Nanobody substitutions against the xRRM domain of mouse La protein

The nanobody covered a surface on the xRRM domain of the mouse Lupus La protein homolog made up of a short helix, the neighbouring strand and part of a later helix that led into the C-terminal tail. All structures and binding outcomes described here came from computation, and none was measured.

Target sequence: EGKMGCLLKFSGDLDDQTCREDLHFLFSNHGEIKWVDFARGAKEGIILFKEKAKEALEKARNANNGNLLLRNKKVTWKVLEGHAEKEALKKITDDQQESLNKWKSKGGHAGGRFKGSHVFT

Starting nanobody: QLQLVESGGGLVQAGGSMRLSCAASGTSSASLMGWHRQAPGKQRELVAKILGDRTYYDDSVKGRFTISRDNTKNTVYLQMNSLKVEDTAVYYCAALDTDYGYYYYWGQGTQVTVSS

Structure prediction before any mutation:
């Protein structure tokens, strides 16, 4: 509710090898990604940024001379608004909670005895 | 679960070189790995990342640092050349695992101190 404008939709004839890590790599130092809603083989997905998606997109484009490619493929980038934004946030929030529950059920602990934790990039 | 262990840090004179290692072990793997650093009183910042044969470097280290990966040892390296006093920081290895739980993993860090 308090952080509107943090969702960026991407779509196109994506490379079949595209994975969520590709999005994290592409936006290195342009915006902290909290979640990528994308499955391998899909032709679209949604990125949740910690801050405004427009700023992250502008930084990424500037660093790439205006031509921001995903695995060398052209991508349509759209900052989500309105109903689409609300629906996507609900789905991502539900998915994040489900992922955390699965991690805990397999013995994972946030901030516990583990060598790692769920943190920003 | 994925575990990350850094090694190789220590004291080095300005202009010197040092190589950090990050050994990854456990029941899962990560395709995106990298190095971050945190100097006293500053926020943790990205230094370098590696995904497959693609690499990314922060502008402050380009041309001086090289990230590399040995998949046979499941180890990521950071070769640091032409070290400056401002490179002094705790260096953290990081990995992203999106296959299970969608979590980031961090090592405990290794201190790098560059003296003039």
């Amino acid at each position: 509710e308090g952080k509107m404008g943090c969702l960026l939709k991407f779509s196109g004839d994506l490379d079949d090898q595209t994975c969520r890590e590709d999005l994290h790599f592409l936006f290195s130092n342009h915006g902290e990604i909290k979640w990528v809603d994308f499955a391998r083989g899909a032709k679209e997905g949604i990125i949740l940024f910690k801050e405004k998606a427009k700023e992250a997109l502008e930084k990424a484009r500037n660093a790439n001379n205006g031509n921001l490619l995903l695995r060398n493929k052209k991508v349509t980038w759209k900052v989500l608004e309105g109903h689409a934004e609300k629906e996507a946030l609900k789905k991502i929030t539900d998915d994040q909670q489900e992922s955390l529950n699965k991690w805990k059920s397999k013995g994972g602990h946030a901030g516990g005895r583990f060598k790692g934790s769920h943190v920003f990039t | 679960q994925l575990q990350l262990v850094e090694s190789g840090g220590g004291l080095v004179q300005a202009g010197g070189s040092m190589r950090l290692s990050c050994a990854a072990s456990g029941t899962s793997s990560a395709s995106l790995m990298g190095w971050h650093r945190q100097a006293p009183g500053k926020q943790r910042e990205l230094v370098a990342k590696i995904l497959g044969d693609r690499t990314y470097y922060d502008d402050s280290v380009k041309g001086r640092f090289t990230i590399s990966r040995d998949n046979t040892k499941n180890t990521v390296y950071l070769q640091m050349n032409s070290l400056k006093v401002e490179d002094t920081a705790v260096y953290y290895c990081a990995a992203l695992d999106t296959d299970y739980g969608y979590y980031y993993y961090w090592g405990q860090g290794t201190q790098v101190t560059v003296s003039s």

Numbering runs sequentially along each chain and follows no antibody scheme. Each step made substitutions in the baseline, the best nanobody up to that point.

The first step changed Lys49 to Gly and Asp58 to Asn, both in CDR2, and predicted affinity fell sharply. Lys49 had rested against target Phe25, while Asp58 only grazed target Asn29. The variant could not be placed reliably on the target, so lost packing on Phe25 was a plausible cause but no more than that.

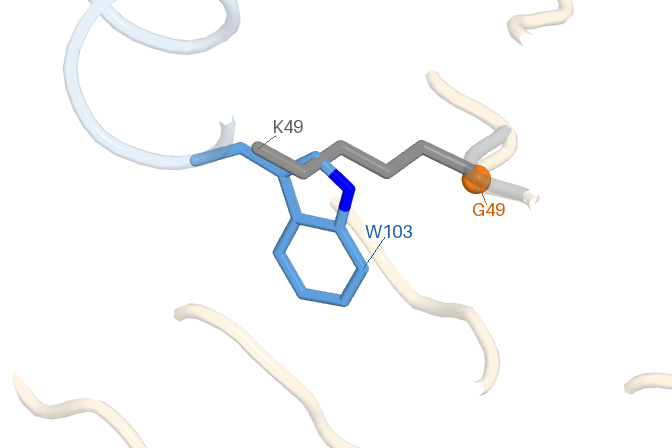
Lys49 to Gly near target Trp103, with the old binder laid onto the new pose, the old side chain in gray, the new in orange and the target in blue. Only one of the repeated predictions is pictured each time, with dashes for its possible hydrogen bonds; the text goes by what most predictions agree on, which may be fewer bonds.

Tyr57 to Leu in CDR2, with Leu96 to Trp in CDR3, ranked lower. Position 57 had no persistent target contact in either form. The tryptophan kept the leucine's contact with target His24 and also reached Arg20 and Glu21, but the nanobody shifted and its Tyr102 stopped packing against that histidine. The larger ring may have crowded the site.

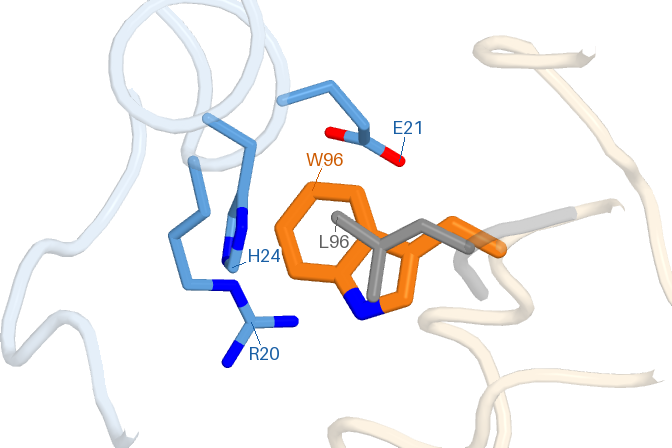
Leu96 to Trp, with target Arg20, Glu21 and His24.

Leu51 to Tyr in CDR2 and Gly101 to Asp in CDR3 were together expected to reduce affinity greatly. Leu51 had lain across target Glu21, Asp22 and Phe25, and the Gly101 backbone had hydrogen-bonded to target Ser99. No dependable binding mode emerged to show which larger side chain was responsible.

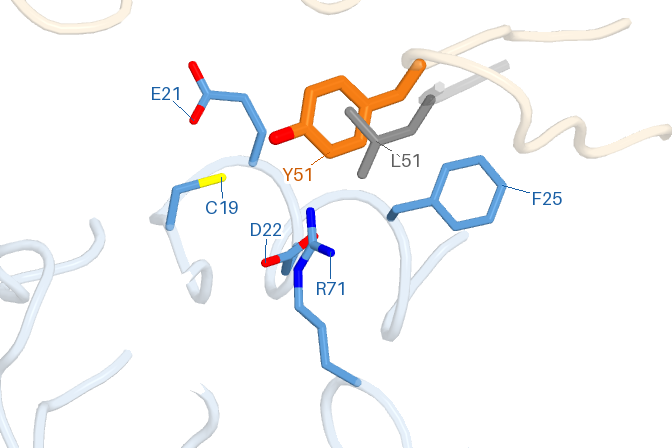
Leu51 to Tyr, with target Glu21, Asp22, Phe25 and Arg71.

For Arg54 to Leu in CDR2, the predicted effect was negative. Leucine still touched target Phe25, but the salt bridge to Asp22 disappeared and the nanobody moved. That bridge was apparently worth more than relief from the like charge of nearby target Arg71.

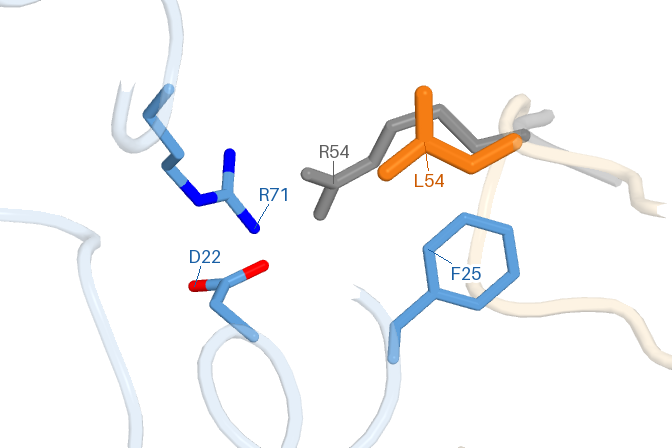
Arg54 to Leu, with target Asp22, Phe25 and Arg71.

Tyr102 to Ile in CDR3 left predicted affinity about unchanged, and the baseline stayed. The tyrosine had contacted target Arg20, His24, Trp35 and Val36, hydrogen-bonding to His24 and the Val36 backbone. Isoleucine kept only the packing against Trp35 and Val36. New contacts in a shifted pose, including a hydrogen bond from binder Ser31 to target Glu21, may have compensated.

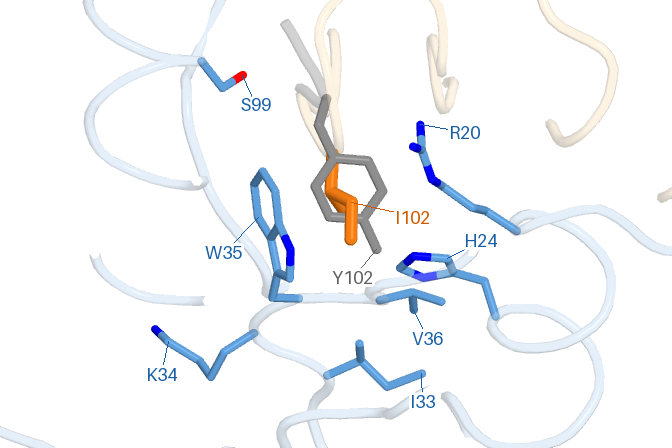
Tyr102 to Ile, with target Arg20, His24, Trp35 and Val36.

Thr98 to Gly and Tyr104 to Trp, both in CDR3, ranked level with the baseline and were not kept. Glycine gave up the threonine's hydrogen bonds to target Arg20 and Glu21, and tryptophan replaced a hydrogen bond to target His24 with packing. The nanobody resettled with its Gln1 against target Trp103, perhaps offsetting those losses.

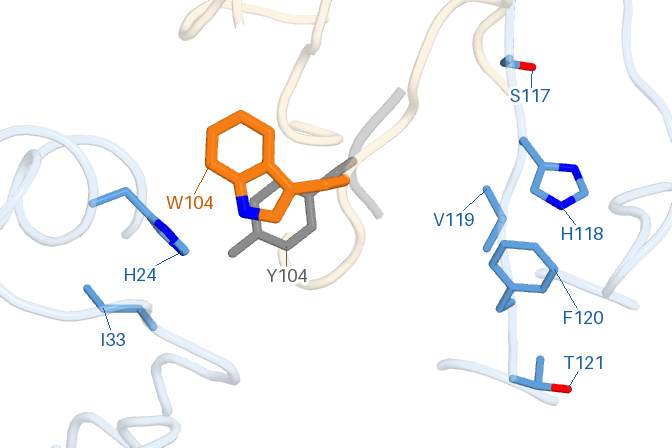
Tyr104 to Trp, with target His24, Ile33 and Ser117 through Thr121.

When Arg54 to Leu was paired with Tyr102 to Asp, predicted affinity fell slightly. The bridge to target Asp22 was lost again, but the aspartate preserved the tyrosine's hydrogen bonds and added a salt bridge to target Arg20. Because the pair cost less than Arg54 to Leu alone, the aspartate seemed to be helping.

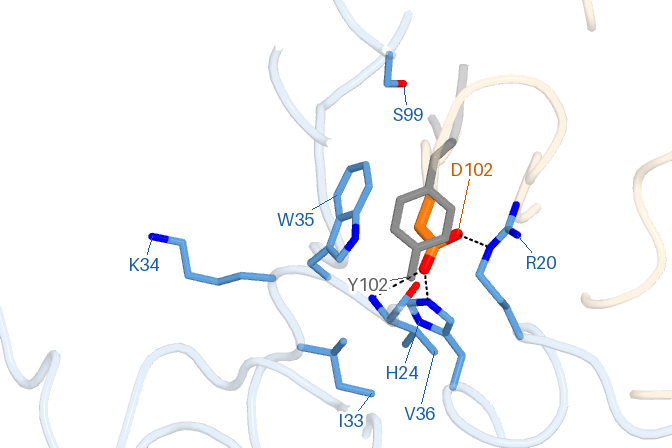
Tyr102 to Asp, with target Arg20, His24, Trp35 and Val36.

Leu32 to Asn in CDR1, with Thr55 to Val in CDR2, was expected to reduce affinity. Leu32 had packed against target Glu21 and His24, whereas asparagine, in an altered pose, offered only a hydrogen bond to the Glu21 backbone. Position 55 merely brushed target Phe25 either way, which made the missing leucine the likelier cause.

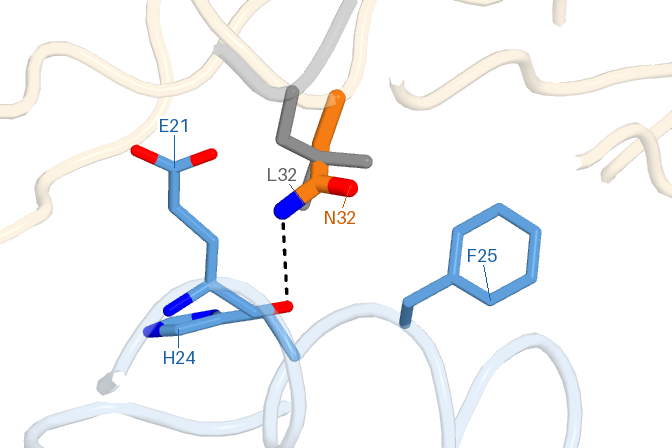
Leu32 to Asn, with target Glu21, His24 and Phe25.

Leu51 to Asn, made alone, ranked far lower. With the leucine's packing against target Glu21, Asp22 and Phe25 removed, no convincing complex was obtained. Asparagine is similar in size but polar, which suggested that this face of the helix favored a nonpolar partner.

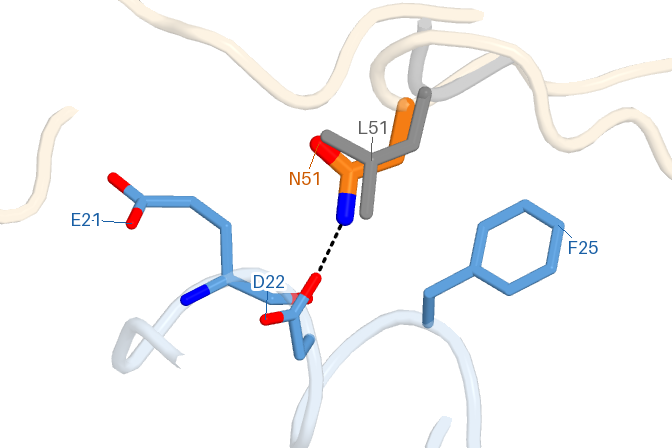
Leu51 to Asn, with target Glu21, Asp22 and Phe25.

The predicted effect of Tyr56 to Lys in CDR2 with Thr98 to Arg in CDR3 was roughly neutral, and neither was retained. Lysine stayed on target Phe25 and exchanged a hydrogen bond to Asn29 for one to His30. Arginine formed a salt bridge with target Glu21, but lost the backbone bond to Arg20 and approached the like charge of Arg40. Gains and losses appeared to cancel as the pose moved.

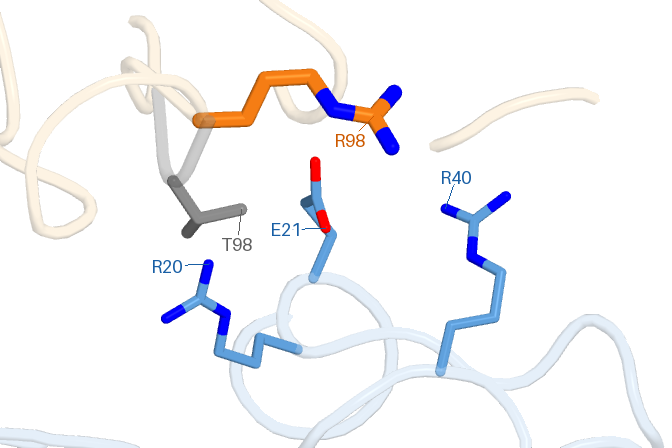
Thr98 to Arg, with target Arg20, Glu21 and Arg40.

With Arg54 to His in CDR2 and Tyr105 to Ile in CDR3, predicted affinity fell steeply. Tyr105 had scarcely reached target Gly116, while a shorter, mostly neutral histidine would be a poor replacement in the salt bridge to target Asp22. The variant's placement was too uncertain to confirm that reading.

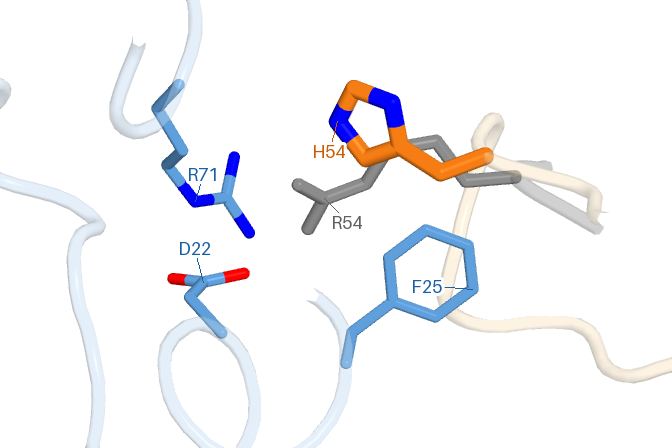
Arg54 to His, with target Asp22, Phe25 and Arg71.

Thr98 to Glu with Gly101 to Asn, both in CDR3, ranked lower. Glutamate lost the threonine's hydrogen bonds and put a negative charge beside target Glu21. Asparagine left target Ser99 and bonded to the Val36 backbone, which binder Tyr102 released. Either the repulsion or this rearrangement could have been costly.

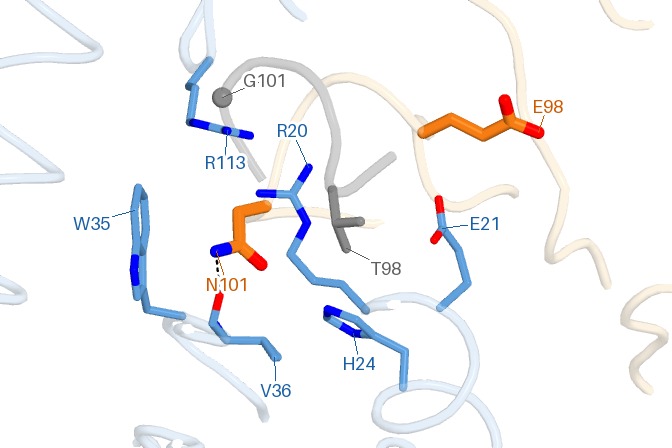
Gly101 to Asn and Thr98 to Glu, with the old binder laid onto the new pose near target Glu21, Trp35 and Val36.

Tyr102 to Asp with Tyr104 to Trp was expected to enhance affinity, and this variant replaced the starting design as the baseline. Aspartate again paired with target Arg20 while holding the hydrogen bonds to His24 and the Val36 backbone. Tryptophan lost the tyrosine's bond to target His24 and made only glancing contact. The acid looked the more likely contributor, although this step did not separate the two.

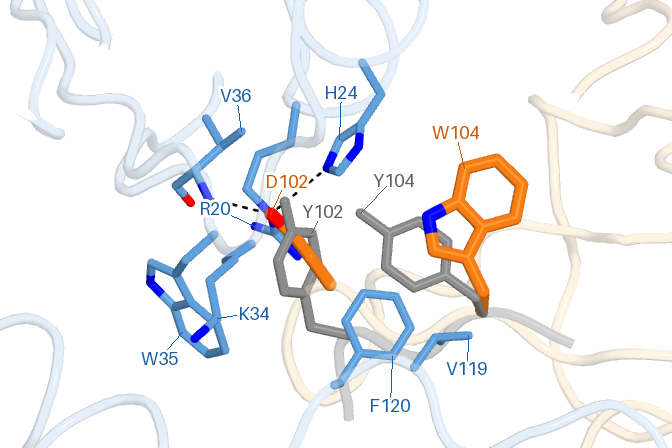
Tyr102 to Asp and Tyr104 to Trp, with target Arg20, His24, Trp35 and Val36.

Tyr100 to Val followed in CDR3, and predicted affinity rose, so it was carried forward. Both residues made a backbone hydrogen bond to target Ser99 and lay against Lys102, Trp103 and Lys106 on the later helix. Binder Tyr103 gained a hydrogen bond to target Ser99, but the contacts of the valine itself did not explain the improvement.

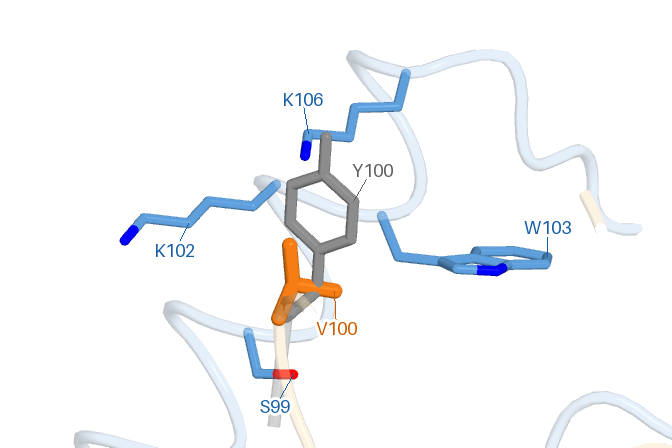
Tyr100 to Val, with target Ser99, Lys102, Trp103 and Lys106.

Gly101 to Tyr and Tyr103 to Lys, in the same loop, had a positive predicted effect and joined the baseline. Where glycine had hardly touched the surface, the new ring packed against target Trp35, Gln96 and Leu100. Lysine made no lasting contact, giving up those of the old tyrosine with target Ser99, Val119 and Phe120. Spanning strand and helix with a ring probably helped, though the pose also shifted, letting binder Lys49 hydrogen-bond to target Asn29 and the Phe25 backbone.

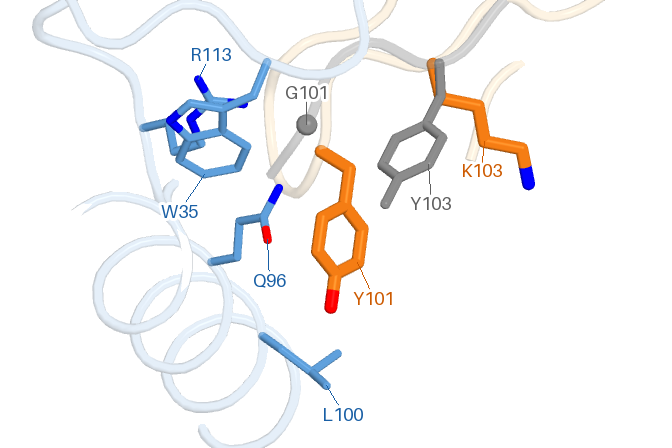
Gly101 to Tyr and Tyr103 to Lys, with the old binder laid onto the new pose near target Trp35, Gln96, Leu100 and Arg113.

Tyr101 to Gly and Asp102 to Tyr restored two starting residues, and the variant ranked lower. Glycine lost the ring's packing, and tyrosine kept the aspartate's hydrogen bonds but not its salt bridge, which in this baseline went to target Arg113. Both losses could have contributed.

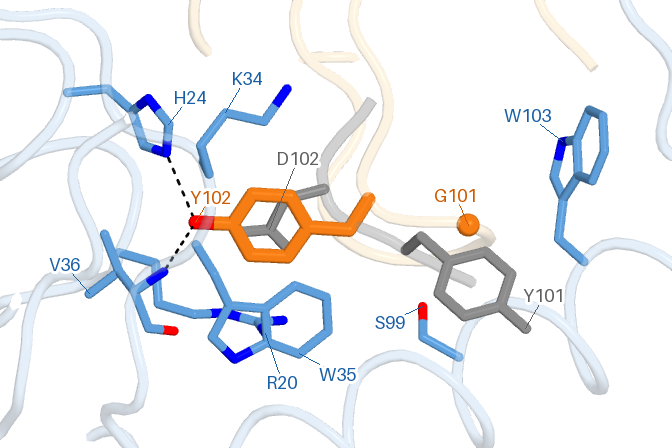
Asp102 to Tyr and Tyr101 to Gly, with the old binder laid onto the new pose near target His24, Trp35, Val36 and Ser99.

Leu51 to Arg in CDR2 was expected to reduce affinity. Arginine gained a salt bridge to target Asp22, but lost the leucine's contacts with Phe25 and His118 and came near the positive charge of Arg71. As with asparagine, a polar group seemed a poor exchange for compact hydrophobic packing.

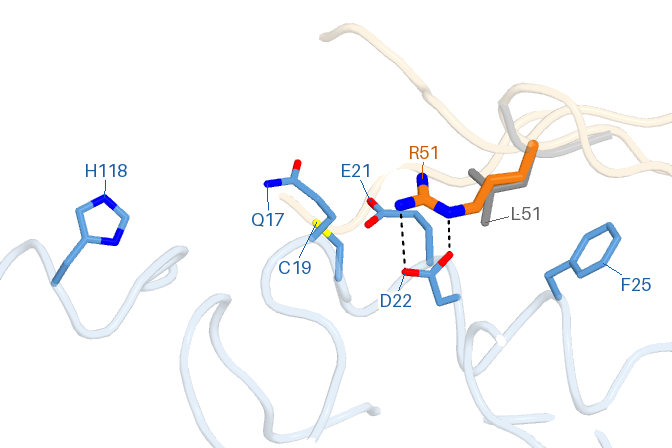
Leu51 to Arg, with target Glu21, Asp22, Phe25 and His118.

On changing Asp102 to Asn in CDR3, predicted affinity fell by a wide margin. The amide touched only target Trp35, losing the salt bridge to Arg113 and the hydrogen bonds to His24 and Val36, and binder Leu32 slid off target His24 and Phe25. Since the two side chains are nearly the same shape, charge and hydrogen-bond acceptance probably mattered in this baseline, even though the starting design had tolerated isoleucine.

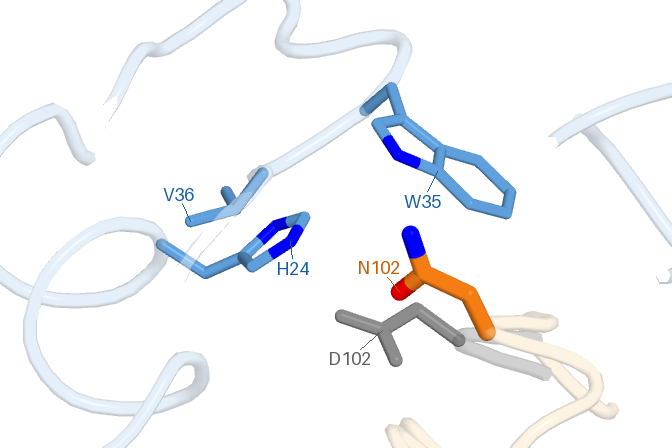
Asp102 to Asn, with the old binder laid onto the new pose near target His24, Trp35 and Val36.

Val100 to Pro in CDR3 made little difference to predicted affinity, and valine was kept. Proline preserved the backbone hydrogen bond to target Ser99 and the packing against Trp103, and also touched target Leu100. Either small nonpolar residue apparently suited the site.

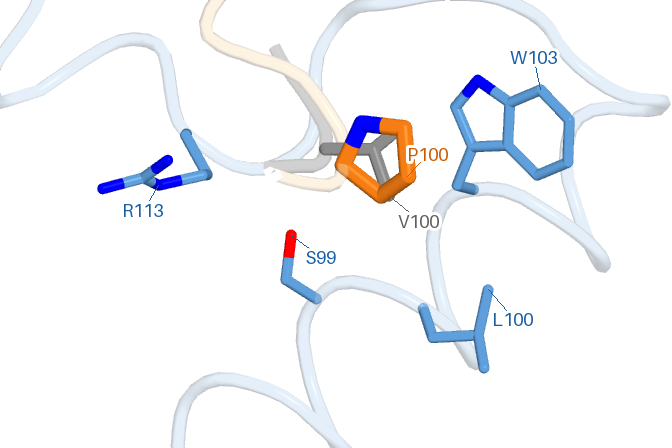
Val100 to Pro, with target Ser99, Leu100, Trp103 and Arg113.

The best design overall carried Tyr100 to Val, Gly101 to Tyr, Tyr102 to Asp, Tyr103 to Lys and Tyr104 to Trp, all in CDR3. It ranked far higher than the starting nanobody, and its interface was predicted with confidence.

Final nanobody: QLQLVESGGGLVQAGGSMRLSCAASGTSSASLMGWHRQAPGKQRELVAKILGDRTYYDDSVKGRFTISRDNTKNTVYLQMNSLKVEDTAVYYCAALDTDVYDKWYWGQGTQVTVSS

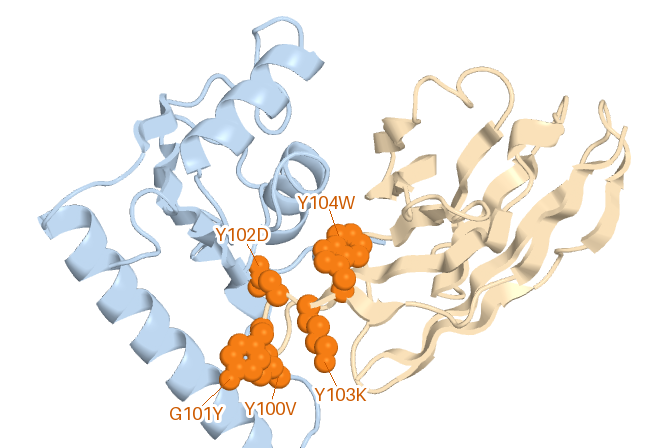
The final complex, with the target pale blue, the binder pale orange and the side chains that differ from the start as orange spheres.

Along the target's short helix, the predictions favored keeping the nanobody's original residues. Binder Leu32 and Leu51 gave nonpolar cover to the patch around target Glu21, His24 and Phe25, and binder Arg54 paired with target Asp22. Binder Lys49 supplied packing and hydrogen bonds around target Phe25 and Asn29. The evidence was clearest for positions 51 and 54, which were changed singly.

In CDR3, the predictions favored valine or proline at 100 against target Trp103, and aspartate at 102, where it could bond to target His24 and the Val36 backbone while pairing with an arginine. Tyrosine at 101, between target Trp35 and Leu100, also appeared useful, although it was never tested alone. Binder Lys103 and Trp104 had no demonstrated benefit of their own. The changes to avoid were polar or charged residues at 51, loss of the arginine at 54 and an amide in place of the acid at 102. Paired substitutions also argued, less firmly, against glycine at 49, asparagine at 32, a bulky ring at 51 or 96, and an acid at 98 beside target Glu21.